Interviewer: What is the target?

Designer: It is a protein from Geobacillus containing a type IV restriction endonuclease Mrr domain. The sequence may cover just one domain.

Interviewer: And the site?

Designer: It combines helices, strands and loops, with charged and hydrophobic side chains close together. The structures and outcomes here are all computed, so real binding may differ.

Interviewer: The target sequence is: MEFEQLVYLYLKSTGWQPIKTPEAKDGGVDIVVTNKADGLKIAVQVKHYYRSKSQVTVKDIRELDSAKKNHGCIGTWFITSGTFTNAALVEADMRKMRTSDITYVETKILPWREHQARKHQKSHS

The starting binder, a nanobody numbered sequentially along its chain, is: QVQLQESGGGLVQAGGSLRLSCAASGNPDSLYRMGWYRQAPGKEREFVAAINDGGTTSYADSVKGRFTISRDNAKNTVYLQMNSLKPEDTAVYYCASIIYDYWGQGTQVTVSS

This is the structural model for those sequences.
């Protein structure tokens, strides 16, 4: 399963109401979700690193923040299977951007996926 | 609605240590990314450290290697372990829910030479 599809299904299953978006040329938005608390839209970028040494940079943070309004979004969320540089995390905090890295994937998304797999096994038995 | 309550501040000698605590309550999404800021007299409030609910941290350059942020998600409590304290660390330290701009009342840390 591709990483972006895994993130989409996780968000759908956990109540974020995700909608996939067409590719944008300049640091686009992959998914739009709706904040459960206030109904406002959040622009989500998903970045899968083939090699674990790649990091999200300040440039990447700025690109997502700039792209959000093209999708009618007030909030931003950057999700990666890699890591963020310290400077990128500081920049994201200044812009009130939600960030999720490999630790989030390992502690939230993958356990959810395993739980879903066990549920499917029980339904077939 | 988020409520944040700092504790653990006080007077300490240079080179000493303190551990600050922030008890938080409210909507879990509002507690996603928590942090510490500080404000010394006559200066603007500055970032110290932040941590998200998955444990990813960031630090201001001035505190790297000396301060450690951590959290206990079951207790909704965030900690700042401050080691090798310097007089320049003297400030009011604020706990914050960064994404949603909730702030505690602050706790005073005074480092004497």
């Amino acid at each position: 399963m591709e990483f972006e599809q895994l993130v989409y299904l996780y968000l759908k299953s956990t109540g974020w109401q995700p909608i996939k978006t067409p590719e944008a040329k300049d640091g686009g938005v992959d998914i739009v979700v709706t904040n459960k608390a206030d109904g406002l839209k959040i622009a989500v970028q998903v970045k899968h690193y083939y090699r674990s040494k790649s990091q999200v940079t300040v440039k990447d943070i700025r690109e997502l923040d700039s792209a959000k309004k093209n999708h009618g979004c007030i909030g931003t969320w950057f999700i990666t299977s890699g890591t963020f540089t310290n400077a990128a995390l500081v920049e994201a905090d200044m812009r009130k951007m939600r960030t999720s890295d490999i630790t989030y994937v390992e502690t939230k998304i993958l356990p959810w996926r395993e739980h879903q797999a066990r549920k499917h096994q029980k339904s077939h038995s | 609605q988020v409520q944040l309550q700092e504790s653990g501040g006080g007077l300490v000698q240079a080179g000493g240590s303190l551990r600050l605590s922030c008890a938080a309550s409210g909507n879990p999404d509002s507690l996603y990314r928590m942090g510490w800021y500080r404000q010394a007299p006559g200066k603007e409030r500055e970032f110290v450290a932040a941590i998200n609910d998955g444990g990813t941290t960031s630090y201001a350059d001035s505190v790297k290697g000396r301060f450690t942020i951590s959290r206990d998600n079951a207790k909704n409590t965030v900690y700042l372990q401050m080691n090798s304290l310097k007089p320049e660390d003297t400030a009011v330290y604020y706990c914050a829910s960064i994404i949603y701009d909730y702030w505690g009342q602050g706790t005073q840390v005074t480092v004497s030479s």

We begin with the binder mutation I99V. What does Ile99 touch?

Designer: It sits in CDR3, against the target's Lys96. With valine, the model rates the design less likely to bind and finds no reliable pose. The shorter side chain may not reach far enough. The starting design remains the parent, our running best.

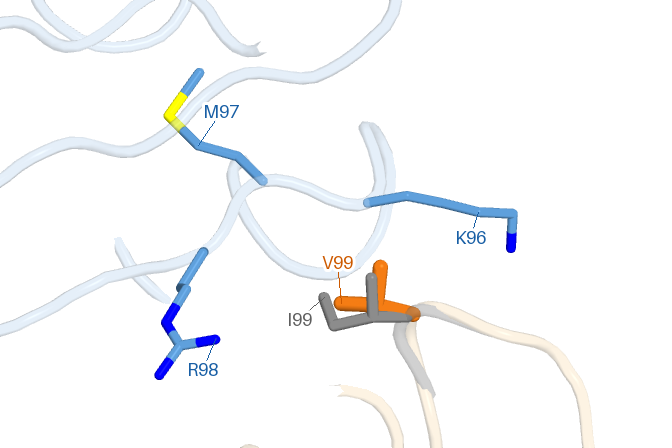
I99V near the target's Lys96, Met97 and Arg98, with the old side chain gray, the new one orange and target residues blue. These views use one predicted model apiece and draw its polar contacts as dashes; only those that persist from model to model count as bonds in the text.

Interviewer: What about S58K, in CDR2?

Designer: Ser58 rests against the target's Leu89. Binding becomes less likely, by the model, and the placement is uncertain. A long, charged lysine probably suits that hydrophobic neighbor poorly.

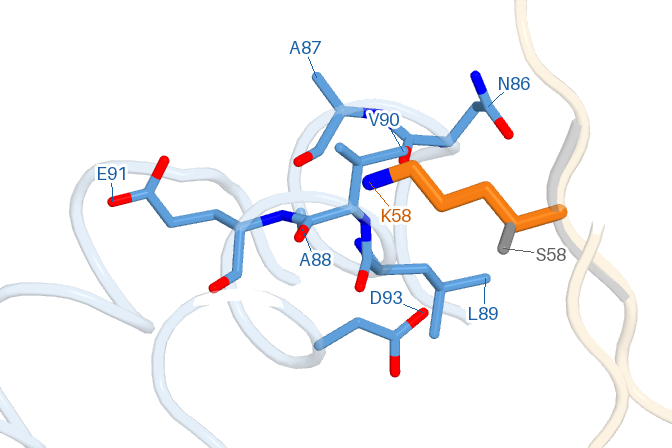
S58K laid onto the parent's pose, near the target's Leu89, Val90 and Asp93.

Interviewer: And T56A, in the same loop?

Designer: Thr56 touches the target's Leu89 and Asp101, hydrogen bonding to the latter. The alanine variant is predicted to be less likely to bind. It has no dependable pose, plausibly because it lacks both the hydroxyl and some of the bulk.

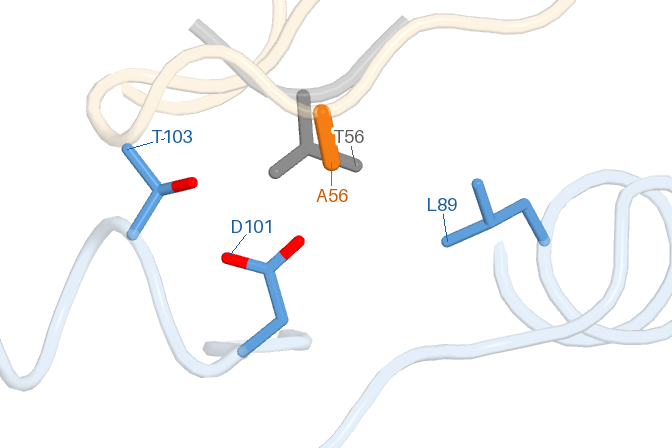
T56A beside the target's Leu89, Asp101 and Thr103.

Interviewer: What does D29N change?

Designer: Asp29, in CDR1, lies against the target's Trp16 and forms a salt bridge with its Arg98. The modelled chance of binding falls, and no clear pose emerges. Asparagine is similar in shape but neutral, which suggests the charge helps here.

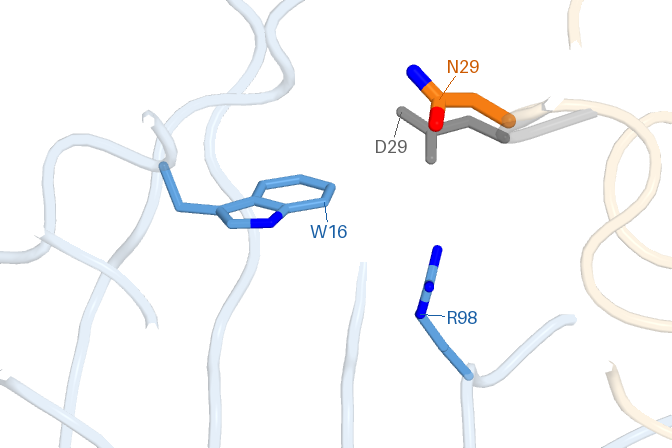
D29N laid onto the parent's pose, near the target's Trp16 and Arg98.

Interviewer: How does I99D fare?

Designer: The parent's Ile99 still leans on the target's Lys96. Aspartate leaves the design less likely to bind, by the model, with its position unresolved. One might expect a salt bridge to the lysine, but aspartate, like valine, may be too short.

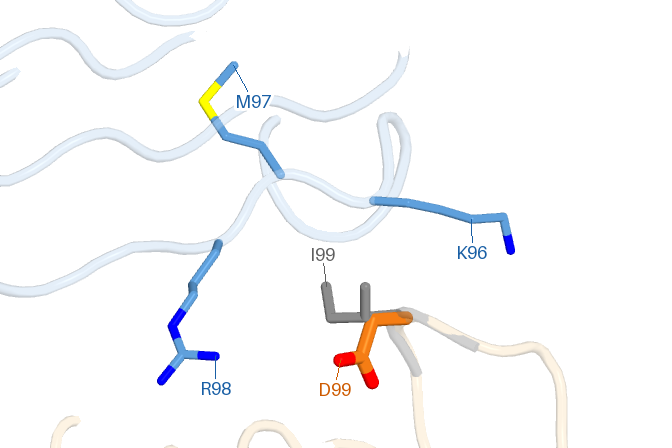
I99D laid onto the parent's pose, near the target's Lys96, Met97 and Arg98.

Interviewer: What happens with Y59V?

Designer: Tyr59, in CDR2, hydrogen bonds through its backbone to the target's Asn86. The model finds the variant far more likely to bind, and it becomes the parent. Valine keeps that bond, and the differences lie elsewhere. The binder's Tyr32 now meets the target's Tyr104, Phe47 meets Asp93 and Ser58 meets Val90, while Thr56 leaves Leu89. The effect may be indirect, since position 59's own contact doesn't explain it.

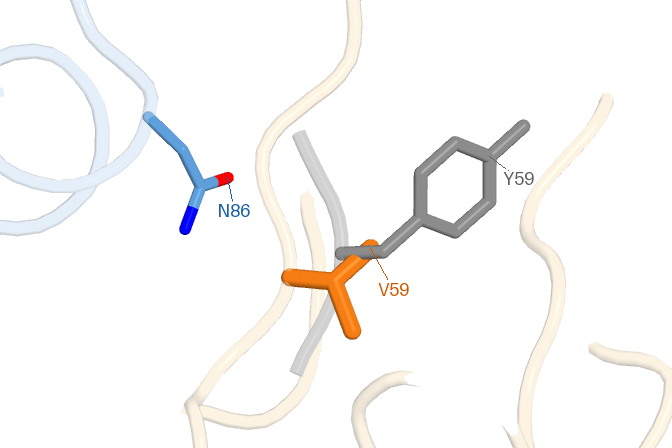
Y59V with the target's Asn86.

Interviewer: The next round is R33Y.

Designer: Arg33, in CDR1, forms a salt bridge with the target's Asp93. Tyrosine makes predicted binding far less likely, with no trustworthy pose. Its long, rigid side chain probably cannot place a hydrogen bond donor where the aspartate needs one.

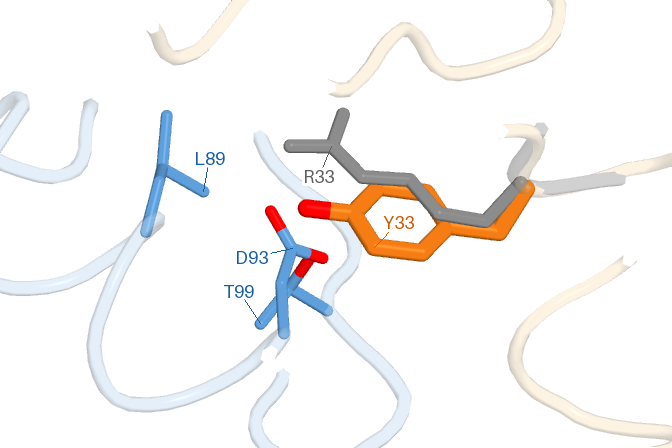
R33Y laid onto the parent's pose, near the target's Leu89, Asp93 and Thr99.

Interviewer: And its neighbor, with Y32L?

Designer: Tyr32 hydrogen bonds to the backbone of the target's Thr99 and lies against its Tyr104. By the model, this variant is much less likely to bind, and it cannot be placed reliably. Leucine offers neither a hydroxyl nor an aromatic face, and either could matter.

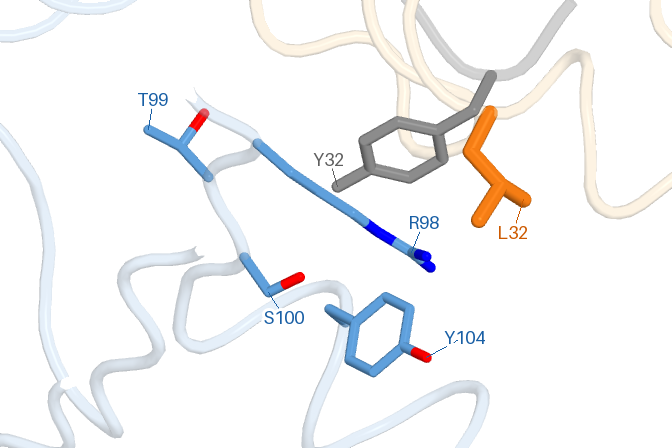
Y32L near the target's Arg98, Thr99 and Tyr104.

Interviewer: What about R33L?

Designer: This also replaces the arginine paired with the target's Asp93. The computed likelihood of binding drops sharply, and no firm pose appears. Leucine cannot hydrogen bond through its side chain, so it probably leaves that carboxylate short of a partner.

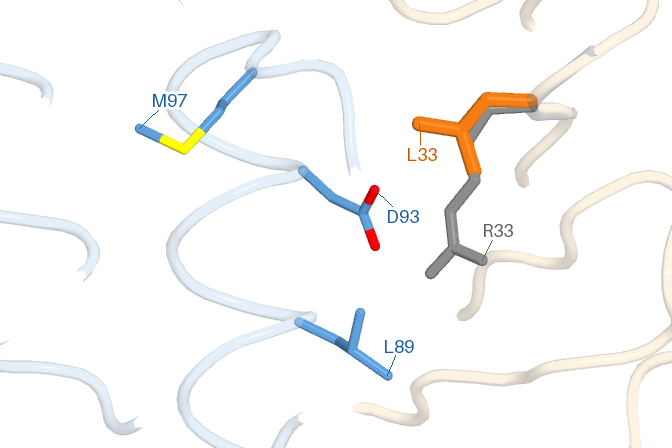
R33L laid onto the parent's pose, near the target's Leu89, Asp93 and Met97.

Interviewer: What does I99Q do?

Designer: In this parent, Ile99 touches the target's Lys96 and Arg98. With glutamine the design is far more likely to bind, by the model, so we carry it forward. The pose shifts. Gln99 lies against the target's Arg98, bonds to it through its own backbone, and hydrogen bonds to the backbone of the target's Thr99. A longer side chain with an amide tip seems to suit this strand, where backbone groups are available as partners.

The binder's Tyr32 also trades its bond to Thr99 for bonds to the target's Asp101 and Tyr104 backbone, and touches Thr103. Phe47 loses contact with the target's Val90, and Thr56 loses its bond to Asp101.

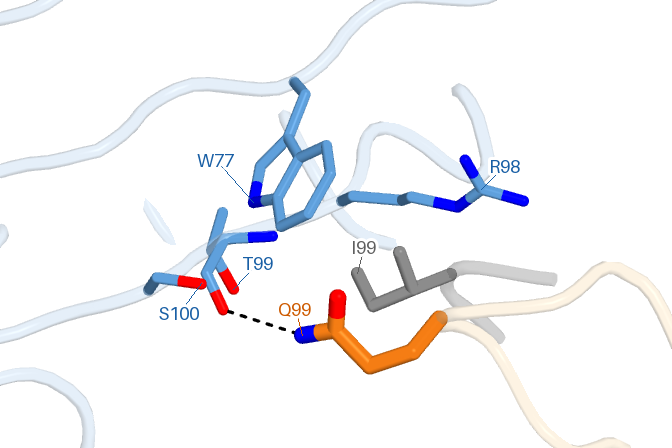
I99Q near the target's Trp77, Arg98, Thr99 and Ser100, with the old binder laid onto the new pose.

Interviewer: How about Y32R?

Designer: Tyr32 has those two new hydrogen bonds and sits against the target's Thr103 and Tyr104. The model judges the arginine variant less likely to bind. Arg32 ends up against the target's Lys108, where like charges probably repel, and the binder's Asn52 loses a bond to the target's Asp101.

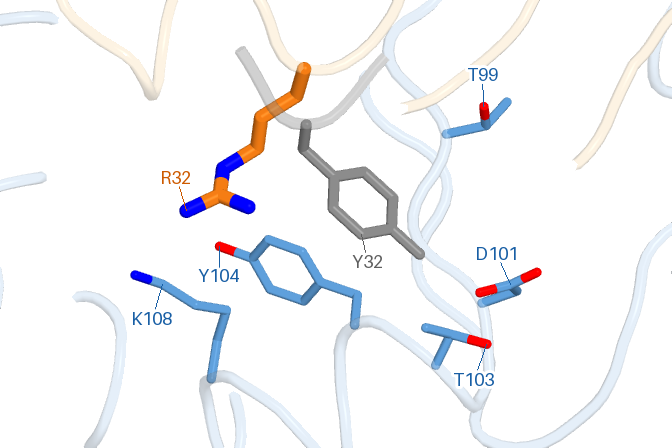
Y32R near the target's Asp101, Thr103, Tyr104 and Lys108.

Interviewer: Now D101Q, at the binder's own Asp101?

Designer: That CDR3 residue only grazes the target's Arg98 in this parent. Binding is more likely with glutamine, by the model, and this is the new parent. Gln101 hydrogen bonds to the backbone of the target's Lys96. Its extra length and its amide, which can donate a bond, probably allow that.

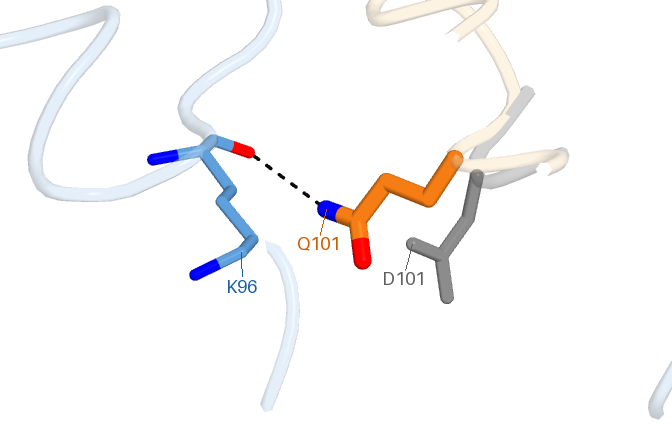
D101Q beside the target's Lys96.

Interviewer: What if V59Y restores the original residue?

Designer: Val59 is only just in contact with the target's Val90. The predicted chance of binding is essentially unchanged, and the parent keeps valine. Tyrosine makes equally little contact, so whatever valine contributed earlier seems to depend on the surrounding sequence and pose.

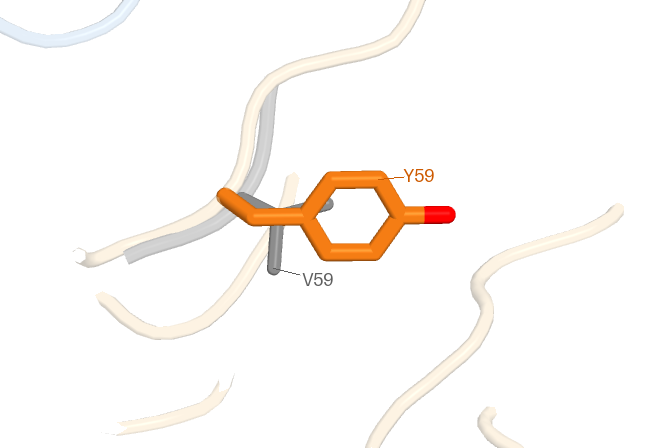
V59Y, with no target residue close enough to be drawn.

Interviewer: And Y32S?

Designer: Tyr32 still bonds to the target's Asp101 and Tyr104 backbone while touching Thr103 and Tyr104. Serine makes the design far less likely to bind, according to the model. It merely brushes the target's Arg98. The binder also loses the bond from Asn52 to the target's Asp101, Gln99's backbone bond to Arg98, and Tyr100's contact with Trp16. A hydroxyl alone seems insufficient without the ring's reach and surface.

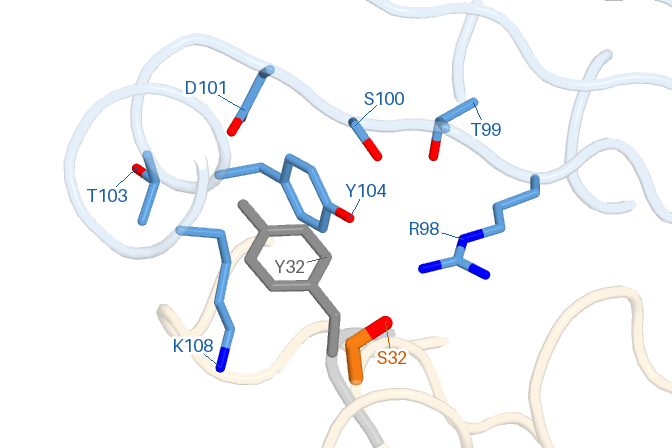
Y32S near the target's Arg98, Asp101, Thr103 and Tyr104.

Interviewer: What comes of R33H?

Designer: Arg33 still has its salt bridge to the target's Asp93. The histidine variant is more likely to bind, by the model, and takes over as parent. In a shifted pose, His33 hydrogen bonds to Asp93 and the target's Thr99 backbone, and lies against Arg98 and Thr99. A compact ring with two nitrogens can apparently link helix and strand, so the salt bridge itself is replaceable.

The binder's Asn52 switches its bond from the target's Asp101 to Thr99, which it also rests against. Tyr32 gives up both hydrogen bonds and gains contact with the target's Lys108.

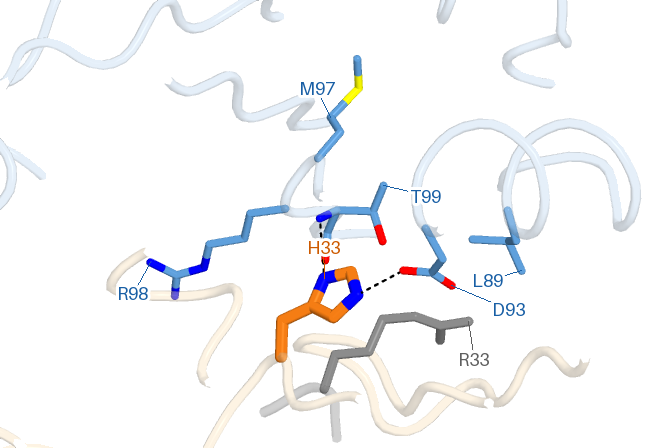
R33H near the target's Asp93, Arg98 and Thr99.

Interviewer: What about G54F?

Designer: Gly54, in CDR2, lightly touches the target's Asp101, Thr103 and Tyr104. The model makes binding far less likely with phenylalanine and settles on no pose. There may be no room for a ring, or the loop may need glycine's flexibility.

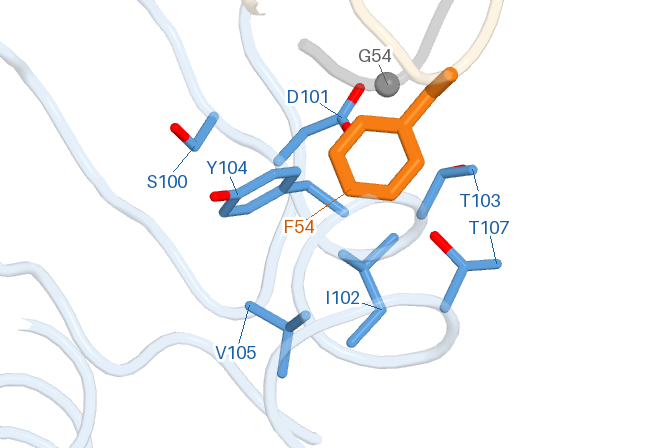
G54F laid onto the parent's pose, near the target's Asp101, Thr103 and Tyr104.

Interviewer: How does H33V turn out?

Designer: His33 links the target's Asp93 to its Thr99 backbone and touches Arg98. With valine, predicted binding is much less likely and the pose is uncertain. As with leucine, a nonpolar side chain presumably leaves the polar groups here unsatisfied.

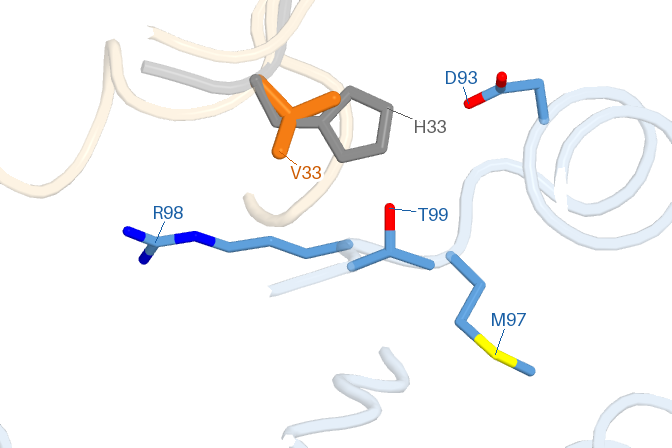
H33V laid onto the parent's pose, near the target's Asp93, Arg98 and Thr99.

Interviewer: And D53A?

Designer: Asp53, in CDR2, contacts the target's Arg98, Thr99, Ser100 and Tyr104. It forms a salt bridge with Arg98, a hydrogen bond to Ser100 and a backbone-to-backbone bond with Thr99. The variant is far less likely to bind, by the model, and lacks a convincing pose. Alanine could keep the backbone bond, so the missing carboxylate is the probable cause.

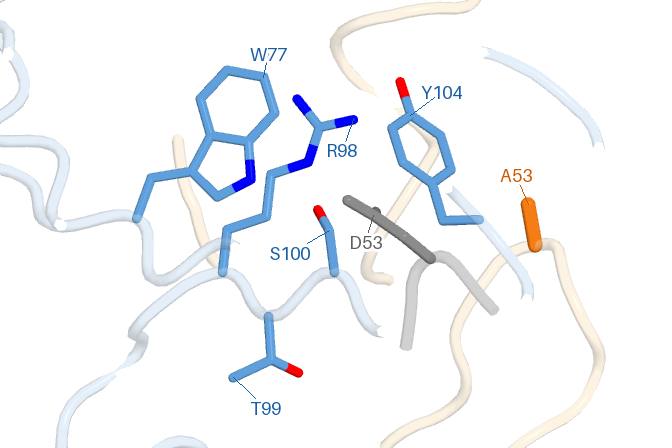
D53A laid onto the parent's pose, near the target's Arg98, Thr99, Ser100 and Tyr104.

Interviewer: What does G54L give?

Designer: Gly54 again sits just within reach of the target's Asp101, Thr103 and Tyr104. The modelled likelihood of binding falls steeply, with no reliable placement. Leucine fares like phenylalanine, which fits either crowding or a backbone that prefers glycine.

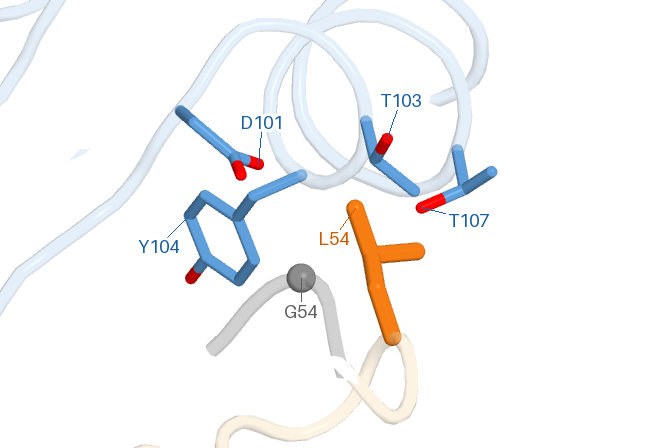
G54L laid onto the parent's pose, near the target's Asp101, Thr103 and Tyr104.

Interviewer: Which design is best overall?

Designer: The one carrying R33H+Y59V+I99Q+D101Q. By the model, it is far more likely to bind than the starting design, and its interface is confidently predicted. Its sequence is: QVQLQESGGGLVQAGGSLRLSCAASGNPDSLYHMGWYRQAPGKEREFVAAINDGGTTSVADSVKGRFTISRDNAKNTVYLQMNSLKPEDTAVYYCASIQYQYWGQGTQVTVSS

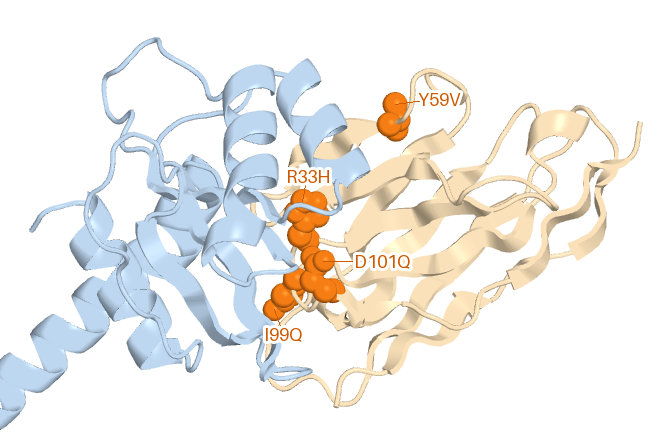
The final complex, with the target pale blue, the binder pale orange and side chains that differ from the start as orange spheres.

Interviewer: So what does this target want from a binder?

Designer: The predictions favor well-placed polar partners for the target's Asp93 and its strand from Arg98 to Ser100. On the binder, that means a compact hydrogen-bonding ring at 33 and a carboxylate at 53. They also favor tyrosine at 32, against the target's Tyr104 and Lys108, and small hydroxyl-bearing residues at 56 and 58, beside its Leu89.

In CDR3, glutamine is favored at 99, which ends up against the target's Arg98, and at 101, reaching the Lys96 backbone. Further contacts, not probed by mutation, come from the binder's Ile98 along the target's Lys96 to Arg98, Tyr100 against Trp16, and framework residues Tyr37, Phe47 and Trp103 around Asp93 to Lys96.

The predictions argue against bulk at binder position 54, lysine at 58, positive charge facing the target's Lys108, nonpolar residues or tyrosine at 33, and short side chains at 32 and 99. Position 59 appears tolerant in the later pose, with valine and tyrosine about equally likely to bind by the model.